Designing a minibinder for Microcystis gas vesicle protein C

The binder covers a helical surface of Microcystis gas vesicle protein C, where lysines and arginines lie among polar and hydrophobic side chains. It is a minibinder of 66 residues that meets this surface mainly through its second helix.

Target sequence: MPNEFVPSDAELQHHINQLEAKAAAHQAEANKYSEMAKGASDQERKALIEKAKQEYRDAQNCRSQANDLRKLLKQRQDQQRQKFSEATKEVMKAREEVNRQKNDGTKERLKSEKDHQVQSILKDKKEREEAARQKTLEEQRQKQMQEVARNAASLSQQPMTQLPSNQRTQG

Starting binder sequence: MTEFERASILIRAAFLAFRARMRRKGKLTDDLQDELELQYHKALSRQTIPGLRAFERWMAREARRH

Here is the predicted structure of the unmutated complex.
Amino acid sequence: MPNEFVPSDAELQHHINQLEAKAAAHQAEANKYSEMAKGASDQERKALIEKAKQEYRDAQNCRSQANDLRKLLKQRQDQQRQKFSEATKEVMKAREEVNRQKNDGTKERLKSEKDHQVQSILKDKKEREEAARQKTLEEQRQKQMQEVARNAASLSQQPMTQLPSNQRTQG
Amino acid sequence: MTEFERASILIRAAFLAFRARMRRKGKLTDDLQDELELQYHKALSRQTIPGLRAFERWMAREARRH
Repeated sequence: MPNEFVPSDAELQHHINQLEAKAAAHQAEANKYSEMAKGASDQERKALIEKAKQEYRDAQNCRSQANDLRKLLKQRQDQQRQKFSEATKEVMKAREEVNRQKNDGTKERLKSEKDHQVQSILKDKKEREEAARQKTLEEQRQKQMQEVARNAASLSQQPMTQLPSNQRTQG
Repeated sequence: MTEFERASILIRAAFLAFRARMRRKGKLTDDLQDELELQYHKALSRQTIPGLRAFERWMAREARRH
């Protein structure tokens, strides 16, 4: 069931850590080829330089993917915090209305009717929030899968010299 | 656009300007071009502002040597 799974925050962090480990390995290979090139014949040097450049590009792509996942994590966490804050405000507003209705005996009947309305509102609100949360998680999963696939494809097709204005440089 | 992305655009411009200047001076040997490209890709591979700053400093040192 490969692509139906939506990773948890912990699983995303694990993938980030794996990508950083791969980047470090590519960096070490690039450094190795760079040092070998210093002692090589002119013909061998050119081949070793190209290998080093490719390993540096592979490290860059791994780190770029890790950074994209970090952005996804932050966006998901920020959205969850904002939706929780909004839900809390609505619950507190509903409870303030119930409290205002509790002042005297004639308000006891209104309190019973209002408590029923508050429970209905809170139930409906929780249902909408859960649906929105599930939709957001599905959108994030789809974006993450698209980004991972796009980044994997760009590892196989990466001319260093192509530079659109939004090229993935550290800006 | 992130701060890193903006800095990377400026660093690419500086890299191209440095290469063009060395070529005009007749100082862009194969060895210098190879090292310049390695340092540029190394800086990009880190994906950090400090990595880009290190490459800027490297280019400044190389300019003083030539």

All structures and outcomes here come from computed predictions, and none is measured. Each variant is made from, and compared with, the parent sequence, meaning the best design so far. Mutations always refer to the binder.

1. Binder E5, in the first helix, only grazes target K71. What does E5D do? The modelled interface improves, and E5D joins the parent sequence. D5 has no steady contact with the target, while binder S45 now packs against target Q60. Any benefit is probably indirect.

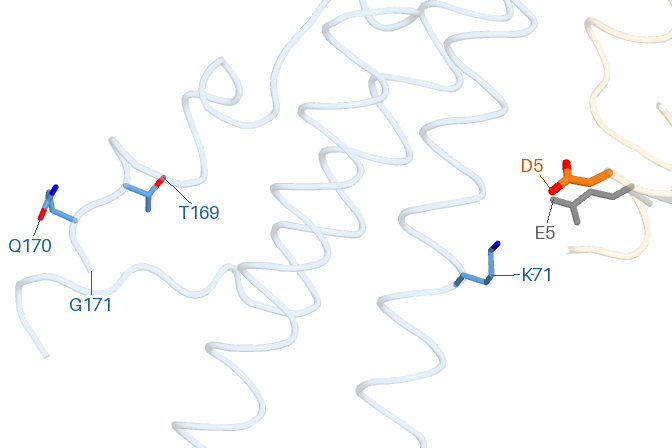
E5D near target K71, T169, Q170 and G171, with the old side chain in gray, the new one in orange and target residues in blue. Only one of the repeated predictions is pictured each time, with dashes for its possible hydrogen bonds; the description keeps to bonds found in a majority of the models.

2. In the second helix, binder K42 rests on target Y56 and binder R46 brushes target R63. How does K42R+R46K fare? The modelled interface deteriorates, and the parent sequence stays. No reliable binding arrangement is predicted. Both mutations conserve charge, so side-chain shape may matter, though their effects cannot be separated.

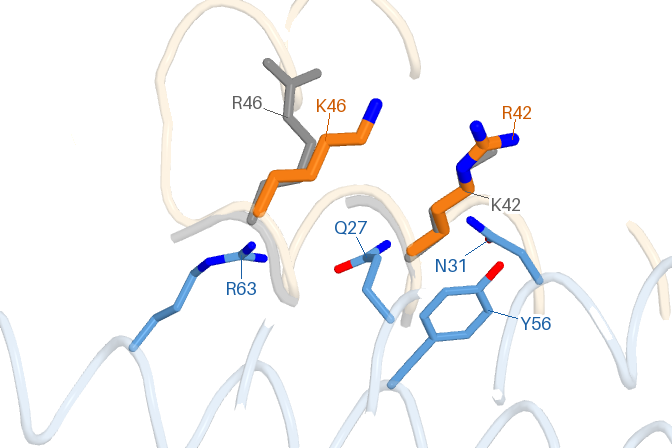
K42R+R46K with target Q27, N31, Y56 and R63.

3. Binder R46 lies at the fringe of target R63, and binder G51, in the third helix, has no steady partner. What follows from R46L+G51A? The pair improves the modelled interface and is carried forward. L46 only skims target Q27 and R63, A51 makes no steady contact, and binder S45 loses its packing on target Q60. Removing a positive charge near R63 could help, as could alanine's greater helix preference, but neither mutation is tested alone.

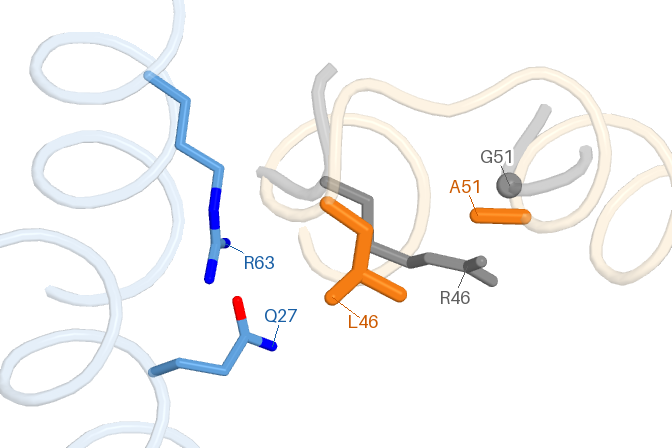
R46L+G51A with target Q27 and R63.

4. Binder L38, midway along the second helix, lies against target I49. What is the effect of L38M? The modelled interface deteriorates sharply, so leucine stays. The variant finds no dependable placement on the target. Methionine is also hydrophobic, but it is unbranched and more flexible, and may fit I49 less snugly.

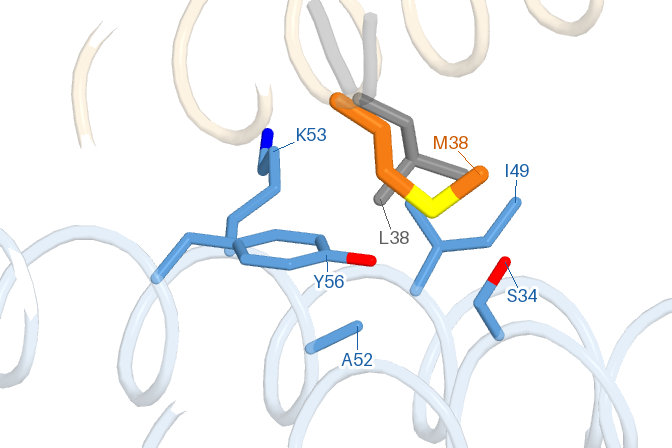
L38M with target S34, I49, A52, K53 and Y56.

5. One turn further on, binder H41 nestles against target K53, Y56 and R57. What happens with H41G? A large deterioration of the modelled interface rules it out, and the binder's position becomes uncertain. Glycine removes the ring that spans those residues and may also loosen the helix.

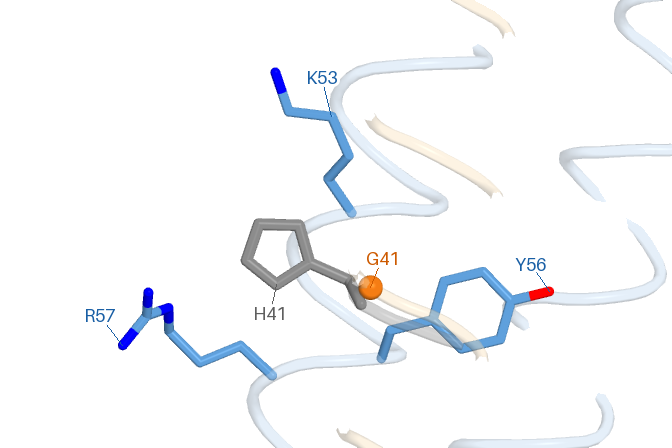
H41G with target K53, Y56 and R57.

6. Binder S45 hydrogen-bonds to target Q27, packs on Y56 and has a backbone hydrogen bond with R63. How does the complex respond to S45H? The modelled interface deteriorates greatly, and serine is retained. No convincing complex emerges. A ring probably crowds a spot where a small hydroxyl side chain lets the helix approach closely.

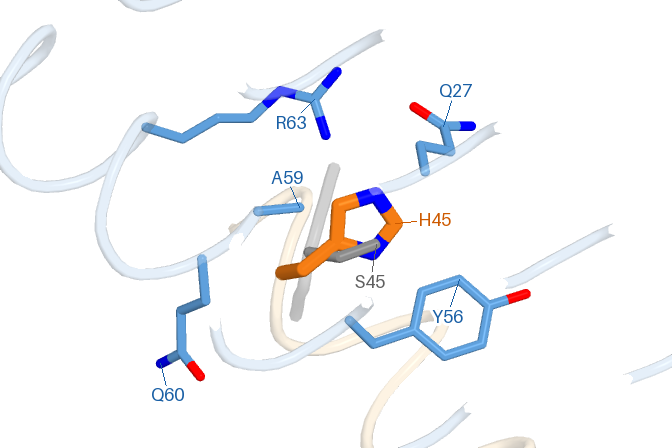
S45H with target Q27, Y56, A59, Q60 and R63.

7. Binder Q47, in the loop after the second helix, leans on target Q60 and R63. What does Q47S change? The modelled interface is essentially unchanged, and the parent sequence keeps glutamine. S47 still packs on R63 but no longer on Q60, while binder L46 settles against target Q27. That gain may offset the loss, or the Q60 contact may contribute little.

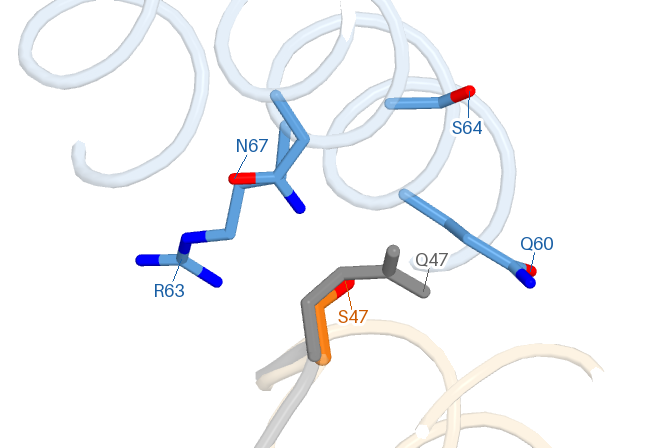
Q47S with target Q60, R63, S64 and N67.

8. Binder E37, in the second helix, packs on target K53 and forms a salt bridge with it, while lying near the like charge of target E50. What comes of E37Y? The modelled interface deteriorates steeply, and the mutation is dropped. Y37 still packs on K53 but cannot form the salt bridge. The attraction to K53 appears to be worth more than relief from E50.

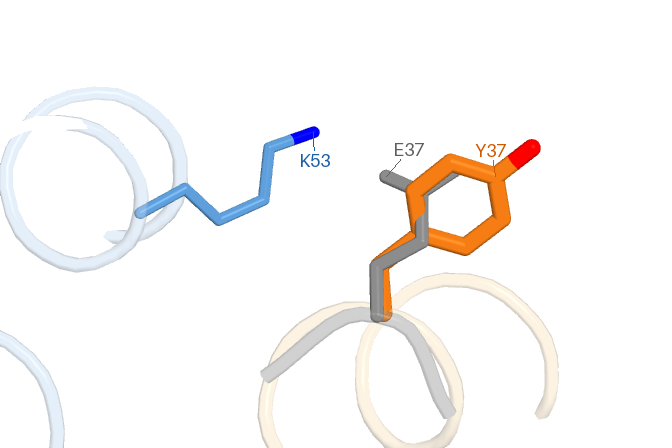
E37Y with target K53.

9. Binder L16, in the first helix, has no lasting contact with the target. How does L16R turn out? It improves the modelled interface and enters the parent sequence. R16 has no steady target partner either, so the contacts do not explain the gain.

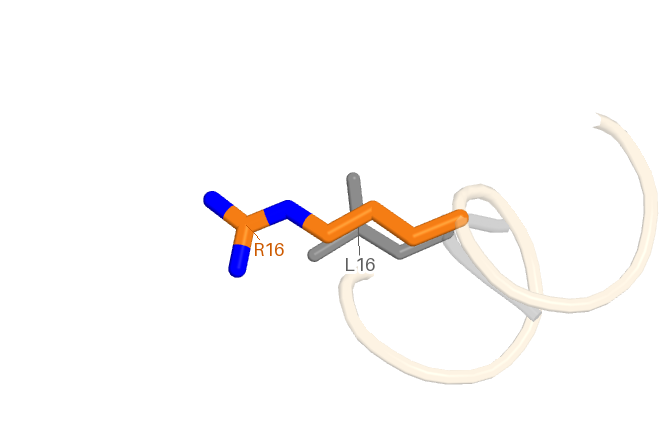
L16R, with no target residue near enough to be drawn.

10. Binder D34, early in the second helix, packs on target R45 and I49 and forms salt bridges with target R45 and K46. Binder E37 pairs with target K53, close to target E50. What does D34N+E37D do? The modelled interface deteriorates, and neither mutation is kept. D37 packs on K53 and preserves that salt bridge, but N34 retains only the I49 contact. Binder D31 also loses its salt bridge to R45. The missing charge at position 34 is the likelier cause.

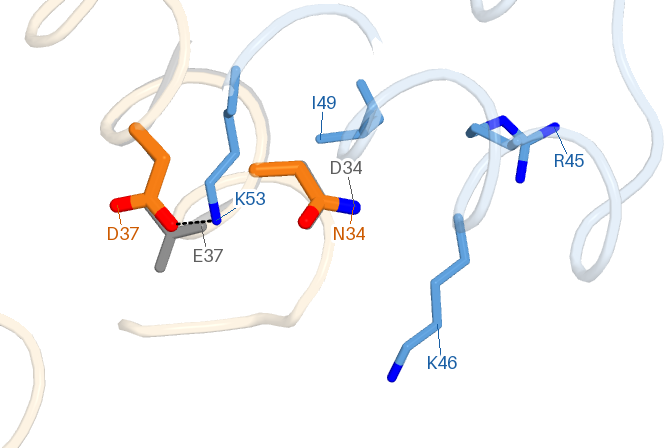
D34N+E37D with target R45, K46, I49 and K53.

11. Binder E37 sits near target E50 and bridges to K53, while binder L44, later in the same helix, scarcely reaches target Q60. What is the result of E37R+L44Y? The modelled interface suffers a large deterioration, leaving the parent sequence in place. The prediction gives no trustworthy docking. Arginine could in principle pair with E50, but it would repel K53. That reading agrees with E37Y, although the bulk of Y44 may contribute.

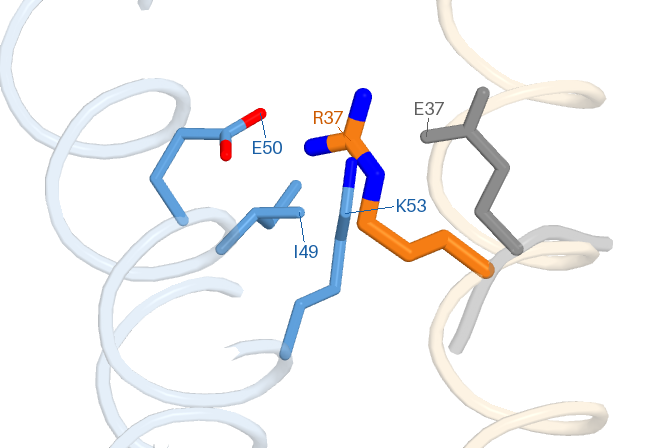
E37R, superposed on the parent's binding arrangement, with target I49, E50 and K53.

12. Binder D34 has salt bridges to target R45 and K46 and packs on R45 and I49. How does D34N fare alone? The modelled interface deteriorates severely, so aspartate stays. N34 packs only on I49, and the bridge from binder D31 to R45 disappears again. Since asparagine is nearly the same size, charge seems decisive. The milder decline in variant 10 suggests that E37D partly compensates in that setting.

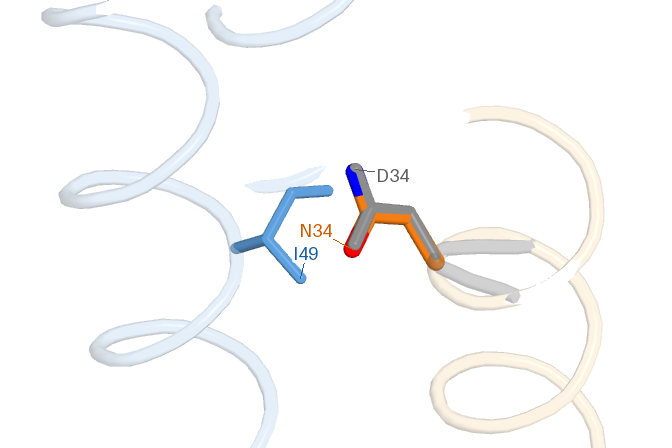
D34N, with the parent superposed on the variant, beside target I49.

13. Binder K42 lies on target Y56, and binder L44 has only a glancing contact with target Q60. What follows from K42D+L44K? The modelled interface deteriorates heavily, and the pair is discarded. No settled binding position is found. Aspartate lacks the long carbon chain that lysine can lay against a ring, and K44 adds positive charge near a basic surface. Either could be responsible.

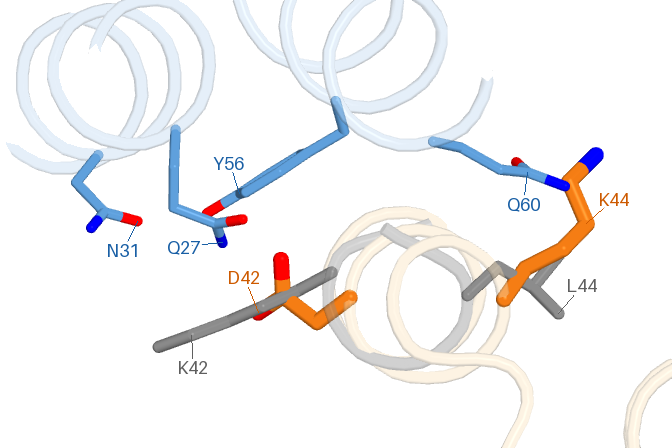
K42D+L44K, superposed on the parent's binding arrangement, with target Q27, N31, Y56 and Q60.

14. Binder K42 again starts against target Y56. What happens with K42V? Lysine stays, because the modelled interface deteriorates by a wide margin. The binder docks differently, with V42 against target Q65. Valine is short, branched and uncharged, and probably cannot reproduce the Y56 contact. Together with the arginine and aspartate variants, this suggests a preference for lysine itself, though only valine is tested alone.

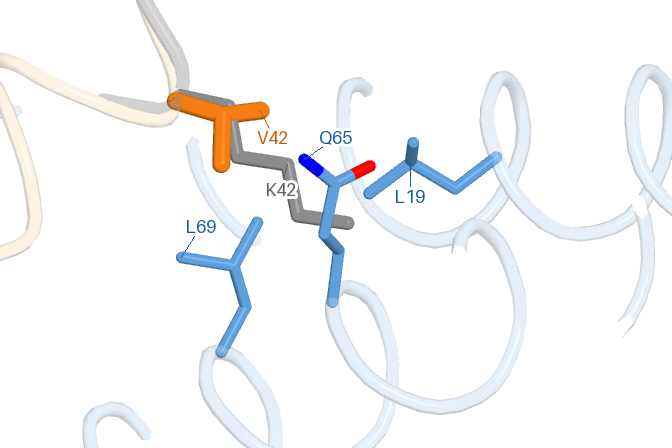
K42V, with the parent superposed on the variant, beside target L19, Q65 and L69.

15. Binder H41 packs on target K53, Y56 and R57, and binder S45 engages target Q27, Y56 and R63. What is the effect of H41W+S45Y? The modelled interface deteriorates drastically, and both original residues remain. The binder has no well-defined placement. Two large rings may overfill the space around Y56. Variant 6 already suggests that position 45 resists bulk, so tryptophan's share is unknown.

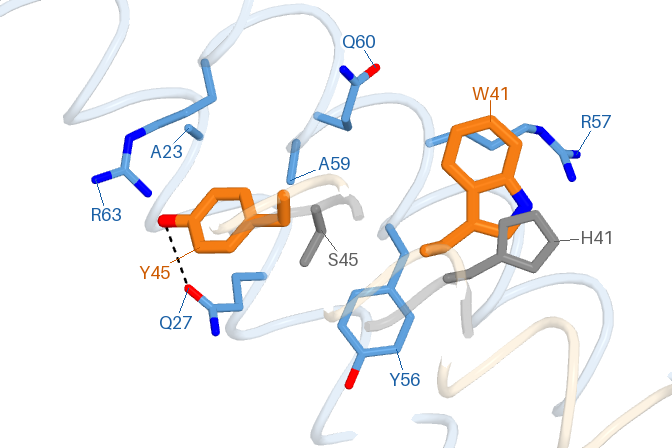
H41W+S45Y with target A23, Q27, Y56, R57, A59, Q60 and R63.

16. Neither binder L10, in the first helix, nor binder L32, in the second, touches the target steadily. What comes of L10A+L32F? The modelled interface improves, and both mutations are adopted. A10 and F32 also lack steady target contacts. A change in the binder's internal packing is possible, but the contacts offer no explanation and neither mutation can be credited alone.

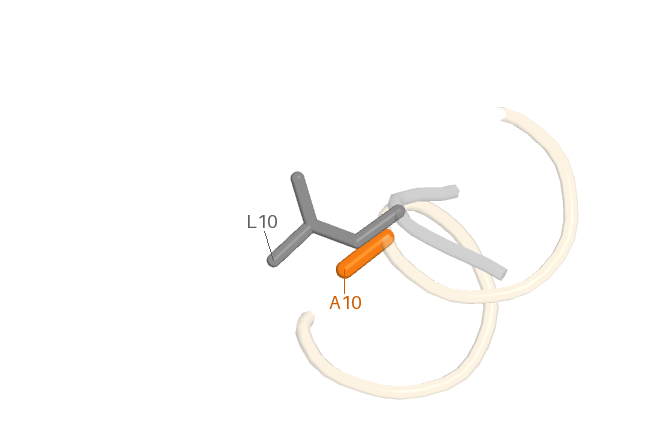
L10A, with no target residue near enough to be drawn.

The best design overall is variant 16, which carries E5D+L10A+L16R+L32F+R46L+G51A. Its modelled interface is confidently predicted and greatly improved over the start.

Final binder sequence: MTEFDRASIAIRAAFRAFRARMRRKGKLTDDFQDELELQYHKALSLQTIPALRAFERWMAREARRH

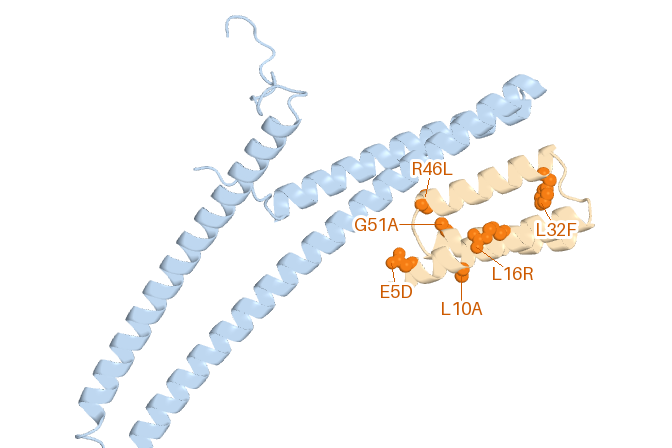
The whole final complex, with the target in pale blue, the binder in pale orange and side chains that differ from the start as orange spheres.

For this target, the predictions favor a helix with acidic side chains at one end of its binding face. In the final model, binder D31 pairs with target R45, binder D34 with target K46, and binder E37 with target K53. Binder L38 supplies a branched hydrophobic partner for target I49. Further along, target Y56 is covered by the binder's H41 ring, long K42 chain and small S45, which also hydrogen-bonds to target Q27 and, through its backbone, to R63. Binder Q47 rests on target Q60 and R63, but serine does about as well there.

The predictions argue against removing the negative charge at binder position 34 or 37, replacing L38 with methionine, stripping the side chain from 41, shortening 42 or putting a ring at 45. Every retained mutation lies at a position with little or no target contact, so the predictions favor preserving the binding face of the second helix and refining the binder around it.